Engineer: The target is a putative serine hydrolase from the FCB group: MQRITLPRTTQAASARPAPSASAAAGTSPTMVFLHESLGCIETWREFPAFLAEAAGLDAIVYDRLGYGLSAPMPDTPRGLDYLHIEAERLFRLLDILGIGEVVLFGHSDGGSIALLAAAMQPQRVRAVITEGAHVFVEEETLEGVRIAQALMAKTDLPVRLARYHGDKVARLTAAWIDTWLSPGFRDWNIETSLRAARCPALIIQGEADEYGTPAQVEAIVKGWGGTAEALLLPGARHTPHREATKAVMAATTAFLATALA

The starting nanobody, numbered straight along its chain, is: QVKLQQSGGGLVQPGGSLRLSCAASESLFSFYFMGWYRQAPGNQRELVATISRTGRTYYADSVKGRFTISRDNAKNTVYLQMNNLEPGDTAVYYCNLEESVGSIILKSYWGQGTQVTVSS

Predicted starting complex, target first:
């Protein structure tokens, strides 16, 4: 499993030829883990290594730009397309690394990135697994973000996050909170984009998820261009891979055995 | 540090009702995810019911239709109304308050436990 951090400039390695999907044909796909809005490589704990081993796949985990040990976010404010921009950055990273085909495992907004990536380059994504992914904003989503905003002001949450993100905490948390609470983002919706996806998808959500309802899962499954299956986990909240690890591992490995056959 | 004070348990006949209460000392009560768990002798602690910050509820299959979780943010209290009690509901009941953001758990607190006994 490779652990990747991003420099401020992600220009292509001009001294290396870009890999092609056809050049990677006949190899197993690489599993890529996409962290949540406050996450990084370290917040996954052991889960990526356990899943990659169980699936028999090479894997990468990376800190998205602005997170963990990666460079700070660009000065450009986030817009309605910021998750598309994250998917484009993923593909640039894969090109630099010489990786052709992938399986994406995305958590929360990392799940939204995974869904978009599969729709944007369907020939490159062999399967998608998501946990607590969003395709539109709900009142539950807004309440969860408002609580996070209050906790940033009233608790040691900034100090705890600094263990992972260093001095980037204020910027990454403001980018998340200000974007999702903005009136312009209230109407954000990527459901129609999902029709372009062709790969199988496993859409996982905790039934007690505090950031979204099962309506997210229903919308993803209905709008997905390939085959999609839902897994609603009783009693799990927003982080099923920690809260119901055995169930997530069993479902994901069974799904991949079929999807990659 | 949050203190949780439970009350309302006891002995009841099958078909009876009890209401459990869990009062918190914390002024940030409305920010907590809340749940009730139970543990019978020799068994693992199991989830019974949860209530989100926005009032969405979840119930274990074994208690659906019989138990109701609710919260009163003005009184810093979470409740479990238990109707049509069965001998299989006999357990120590624990309330849980948890504060988390994404994958980061900030605080998790447990009540002292309340015995519920349903005797035939």
């Amino acid at each position: 499993m490779q652990r990747i951090t991003l420099p401020r400039t992600t220009q292509a390695a001009s001294a290396r030829p870009a890999p092609s999907a056809s050049a990677a044909a006949g190899t197993s796909p690489t599993m890529v883990f996409l962290h949540e809005s406050l996450g990084c490589i370290e917040t996954w704990r052991e889960f990526p290594a356990f899943l990659a081993e169980a699936a028999g796949l090479d894997a990468i985990v990376y800190d998205r730009l602005g997170y963990g040990l990666s460079a700070p976010m660009p000065d450009t404010p986030r817009g309605l397309d910021y998750l598309h921009i994250e998917a484009e950055r993923l593909f640039r990273l894969l090109d630099i690394l010489g990786i052709g085909e992938v399986v994406l495992f995305g958590h929360s907004d990392g799940g939204s990135i995974a869904l978009l990536a599969a729709a944007m380059q369907p020939q490159r994504v062999r399967a998608v697994i998501t946990e607590g992914a969003h395709v539109f904003v709900e009142e539950e989503t807004l309440e969860g973000v408002r609580i996070a905003q209050a906790l940033m002001a009233k608790t040691d949450l900034p100090v705890r996050l600094a263990r992972y993100h260093g001095d980037k905490v204020a910027r990454l948390t403001a980018a998340w909170i200000d974007t999702w609470l903005s009136p312009g983002f209230r109407d954000w919706n990527i459901e129609t984009s999902l029709r372009a996806a062709r790969c199988p998808a496993l859409i996982i959500q905790g039934e007690a998820d505090e950031y979204g309802t099962p309506a997210q899962v229903e919308a993803i499954v209905k709008g997905w261009g390939g085959t999609a299956e839902a897994l609603l986990l009783p009693g799990a909240r927003h982080t099923p891979h920690r809260e119901a690890t055995k169930a997530v591992m069993a479902a994901t490995t069974a799904f991949l055995a079929t999807a990659l056959a | 540090q949050v203190k949780l004070q439970q009350s309302g348990g006891g002995l009841v006949q099958p078909g009876g009702s009890l209401r459990l209460s869990c009062a918190a000392s914390e002024s940030l009560f409305s920010f907590y995810f809340m749940g009730w768990y139970r543990q019978a002798p020799g068994n693992q602690r199991e989830l019974v019911a949860t209530i989100s910050r926005t009032g969405r509820t979840y119930y274990a299959d074994s208690v659906k239709g019989r138990f109701t979780i609710s919260r009163d943010n003005a009184k810093n209290t979470v409740y479990l109304q238990m109707n049509n009690l069965e001998p299989g509901d006999t357990a120590v009941y624990y309330c849980n308050l948890e504060e988390s953001v994404g994958s980061i758990i900030l605080k998790s607190y447990w009540g002292q436990g309340t015995q519920v006994t349903v005797s035939s």

Analyst: Every structure and outcome here is a computed estimate, and none has been measured.

Engineer: The first design combines F31D and L106F. The binder's F31 rests on target I147 and A150, and its L106 on L157 and R160. Is predicted binding worse than at the start?

Analyst: Yes, far worse. The model finds no convincing placement for the binder. Aspartate may suit that nonpolar patch poorly, or phenylalanine may not fit at 106, but the effects can't be separated. The starting design remains the baseline.

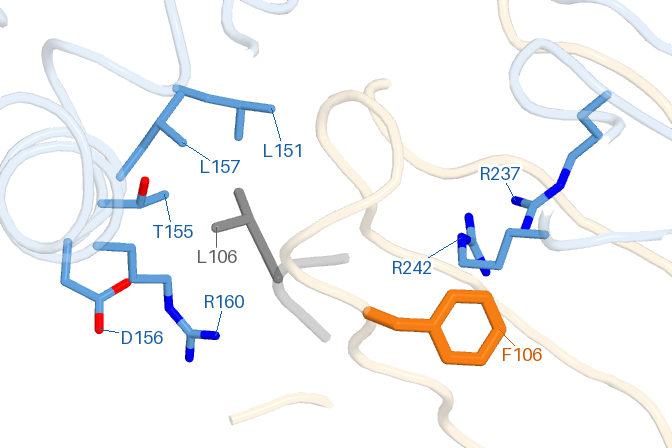
L106F, laid onto the earlier pose near target L157 and R160, with the old side chain gray, the new one orange and target residues blue. Each close-up shows one of several predicted models, with close polar atoms joined by dashes; the text goes by what most predictions agree on, which may be fewer bonds.

Engineer: In CDR3, G102 only grazes target E36, Y211, H238 and T239. I need at least the baseline's binding. Does G102M clear that bar?

Analyst: Yes, it is predicted to surpass it. Methionine settles against target E36, L38, W176, Y211 and H238, probably because its long, flexible side chain fills a pocket that glycine leaves empty. G102M joins the baseline.

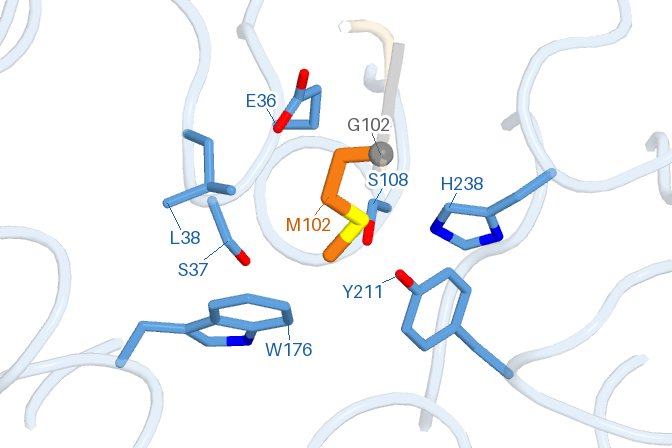
G102M among target E36, L38, W176, Y211 and H238.

Engineer: Next come F33L and S100G. F33 in CDR1 lies against target R237, which S100 in CDR3 just brushes. Gain or loss?

Analyst: A large predicted loss, with no reliable pose. Leucine lacks a flat ring to lay against arginine, and glycine may loosen the loop. Either could be responsible, and neither is kept.

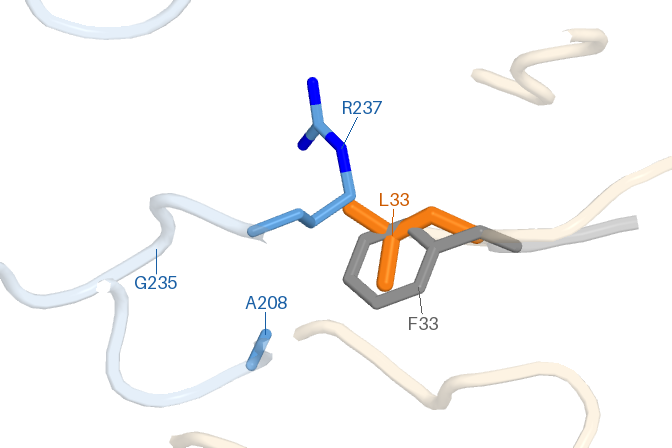
F33L beside target A208, G235 and R237.

Engineer: Y58 in CDR2 touches target E207 and A208. L106 touches L151 and L157, and its backbone hydrogen-bonds to R160. Do Y58L and L106R together favour binding or disfavour it?

Analyst: Neither, the model suggests. L58 retains only E207. R106 forms a salt bridge with target E243 but lies against the like-charged R237. Gains and losses may cancel, and the baseline stays.

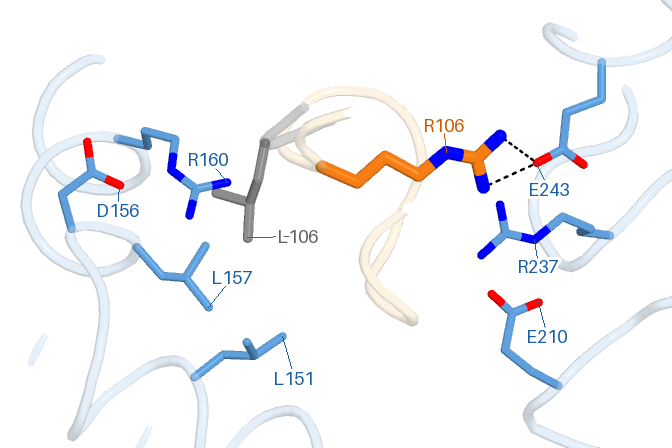
L106R with target L157, R160, R237 and E243.

Engineer: I104 in CDR3 nestles among target L157, R160, L161 and Y164. Does I104L bind worse than the baseline?

Analyst: No, they are predicted to be comparable. Leucine holds on to L161 and Y164, so this largely nonpolar patch seems to accept either shape. The baseline keeps isoleucine.

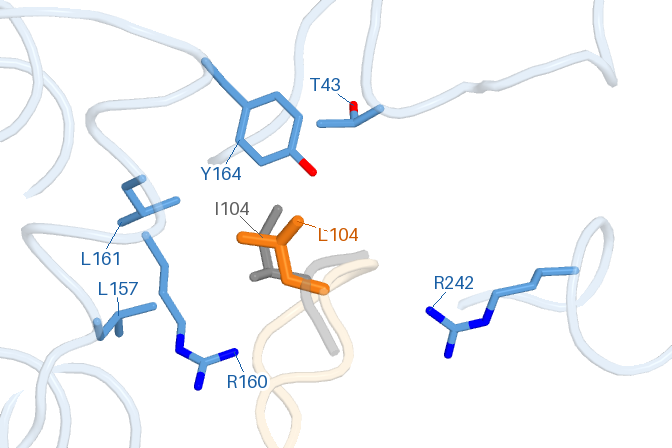
I104L near target L157, R160, L161 and Y164.

Engineer: In the baseline, neither F31 nor CDR2's S52 has a consistent target contact. Does F31Y with S52L at least match it?

Analyst: Yes, and it is expected to do better. Y31 lies along the target helix at A150, L151 and K154, while L52 lightly touches A208, D209 and E210. Tyrosine's ring and polar tip plausibly suit a greasy surface ending in lysine, though its contribution isn't isolated. Both edits carry forward.

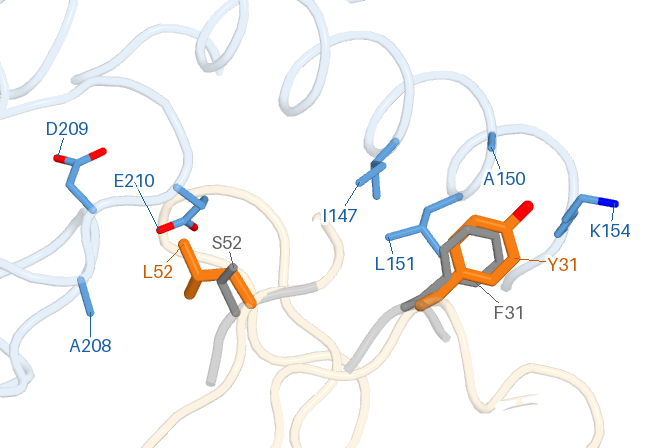
F31Y and S52L with target A150, L151, K154, A208, D209 and E210.

Engineer: Now Y31R and R53F. Y31 covers target A150, L151 and K154, and R53 in CDR2 leans on I147. Does binding gain or lose?

Analyst: It loses heavily in the prediction. R31 only skims target L151 and T155, while F53 touches I147 and E210. Reduced coverage of the helix may matter, as may a bulky ring next to glutamate. Both edits are dropped.

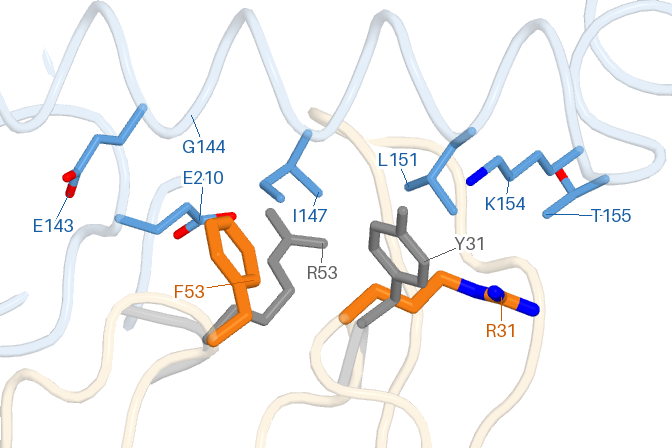
Y31R and R53F near target I147, L151, K154, T155 and E210.

Engineer: L52 grazes target A208, D209 and E210. Y58 hydrogen-bonds to E207 and rests against it and G235. Which way do L52K and Y58F push binding?

Analyst: They disfavour it, by the model's estimate. K52 brushes A208 and E210 without forming a salt bridge. F58 touches E207 and A208 but has no hydroxyl for the hydrogen bond. Either change could contribute, and the baseline stands.

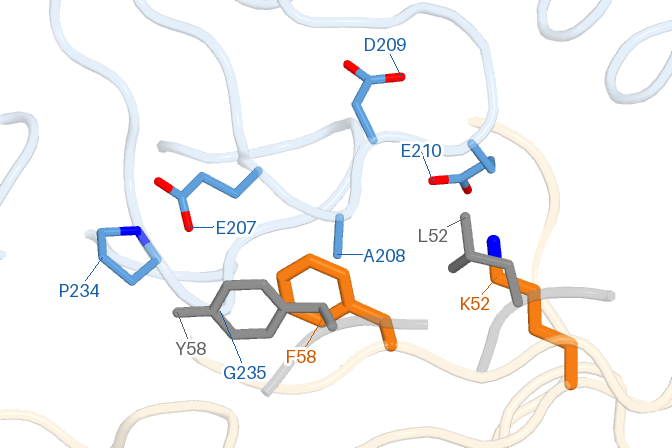
L52K and Y58F along target E207, A208, D209, E210 and G235.

Engineer: Take R53N alone, where the arginine touches target I147. Is that worse than the baseline?

Analyst: No, it is predicted to be better. Asparagine still touches I147, and the binder's L52 now reaches target R237. The contacts don't clearly explain the gain, though a compact, neutral residue may fit more easily. R53N enters the baseline.

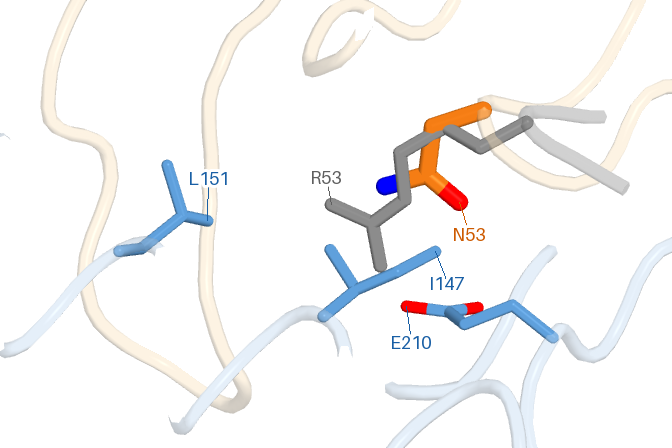
R53N near target I147, L151 and E210.

Engineer: Y58 now contacts target E207, A208, P234 and G235, hydrogen-bonding to the G235 backbone. L106 meets L157 and R160, with its backbone bond to R160. Does Y58F with L106Y hold the baseline's level?

Analyst: Yes, it matches it in the prediction. F58 keeps E207 and A208, while Y106 turns toward target R242 and E243. The binder's E99 also gains a salt bridge with target R160. New contacts may offset those lost, so the hydroxyl at 58 seems dispensable here. The baseline is unchanged.

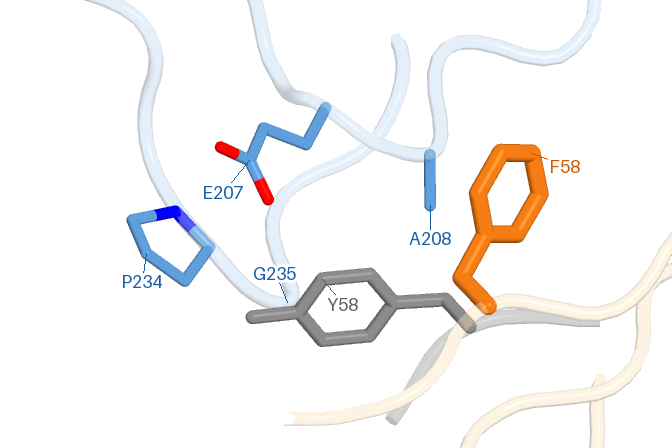
Y58F beside target E207, A208, P234 and G235.

Engineer: What about L106R by itself, replacing the leucine on target L157 and R160? A gain or a loss?

Analyst: A predicted loss. Arginine bridges to target E243 but gives up L157 and the backbone bond to R160, and the binder's S103 loses its backbone bond to target E36. The salt bridge apparently doesn't repay that here, although the same edit came out even alongside Y58L on an earlier baseline. Leucine stays.

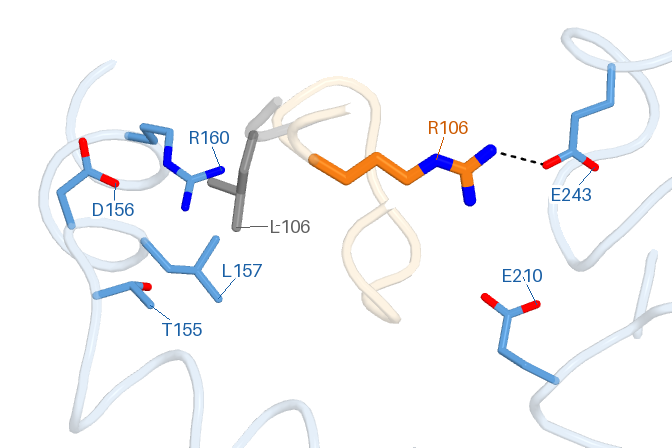
L106R with target L157, R160 and E243.

Engineer: T54 in CDR2 sits against target E143. Does T54L help or hinder binding?

Analyst: It is expected to hinder it. Leucine reaches target E139, E140 and E143, while the binder's L52 loses E210 and R237. A greasy side chain among glutamates probably makes poor use of the extra contact. Threonine stays.

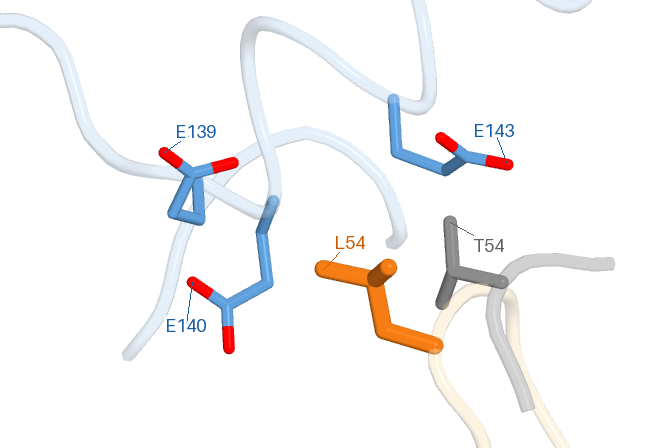
T54L by target E139, E140 and E143, with the old binder laid onto the new pose.

Engineer: In CDR3, E99 touches target L151, and S100 makes faint contact with L151 and R237. Is E99L with S100R a step down?

Analyst: No, the prediction puts it above the baseline. L99 offers L151 a nonpolar partner, and R100 forms a salt bridge with target E243 despite the nearby positive R237. Unlike R106, it reaches E243 with L106 still in place. Either edit may help, and both carry forward.

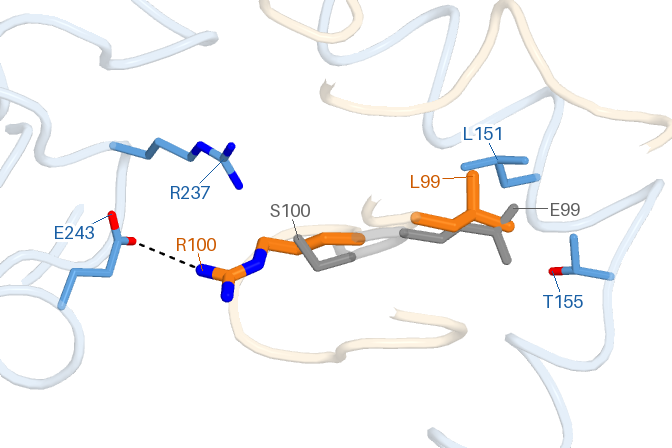
E99L and S100R near target L151, R237 and E243.

Engineer: Y31 spans target I147, A150, L151 and K154, and R100 pairs with E243 near R237. Does Y31K with R100K keep up with the baseline?

Analyst: Yes, predicted binding is about equal. K31 touches I147 and L151, presumably through its hydrocarbon stem, and K100 preserves the salt bridge. So neither a ring at 31 nor arginine at 100 looks essential. The baseline stays.

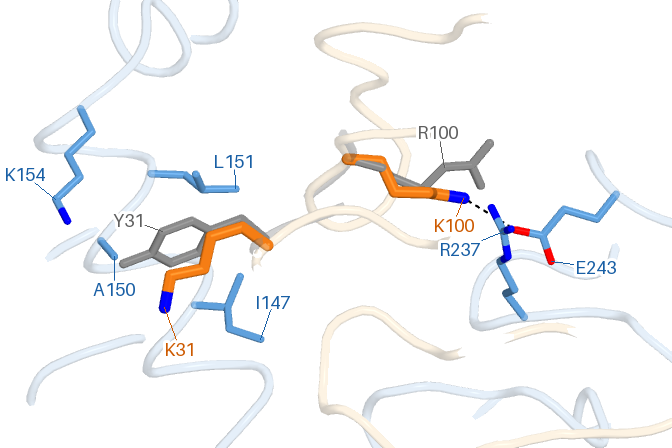
Y31K and R100K with target I147, L151, R237 and E243.

Engineer: Which design is best overall?

Analyst: The one carrying F31Y, S52L, R53N, E99L, S100R and G102M. It has a confidently modelled interface and is predicted to bind far better than the start. Its sequence is: QVKLQQSGGGLVQPGGSLRLSCAASESLFSYYFMGWYRQAPGNQRELVATILNTGRTYYADSVKGRFTISRDNAKNTVYLQMNNLEPGDTAVYYCNLELRVMSIILKSYWGQGTQVTVSS

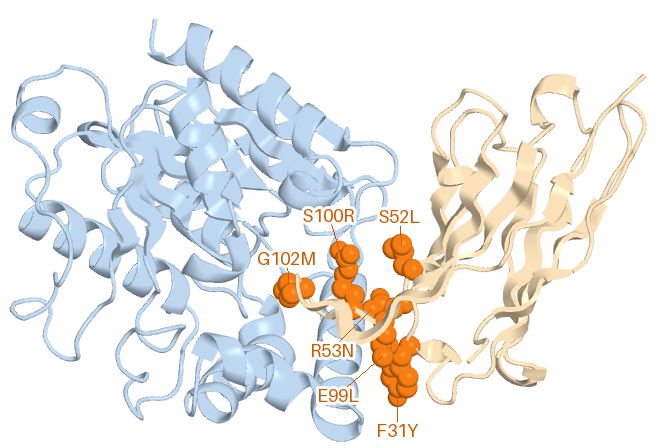
The final complex, with the target pale blue, the binder pale orange and side chains that differ from the start as orange spheres.

Engineer: What does this target want from a binder?

Analyst: The predictions favour a largely nonpolar CDR3. Methionine at 102 fills the pocket by target L38, W176, Y211 and H238. Binder L99, V101, I104 and L106 cover the surface running from target L151 through L157 to Y164, with leucine also acceptable at 104.

Around that core, the favoured design has a positive residue at 100 for target E243, a side chain at 31 that can lie along I147 and L151, and compact polar residues at 53 and 54. It keeps leucine at 52 and rings at 33 and 58, facing target R237 and E207 respectively, though none of these is tested alone. The unedited binder residues R56, E98 and S103 make polar links to target E140, R237 and E36.

The predictions argue against leucine at 54 among the target's glutamates, and against trading L106's contacts for a salt bridge. Also avoid the pairs F31D with L106F, F33L with S100G, Y31R with R53F, and L52K with Y58F, though no single edit within them can be blamed.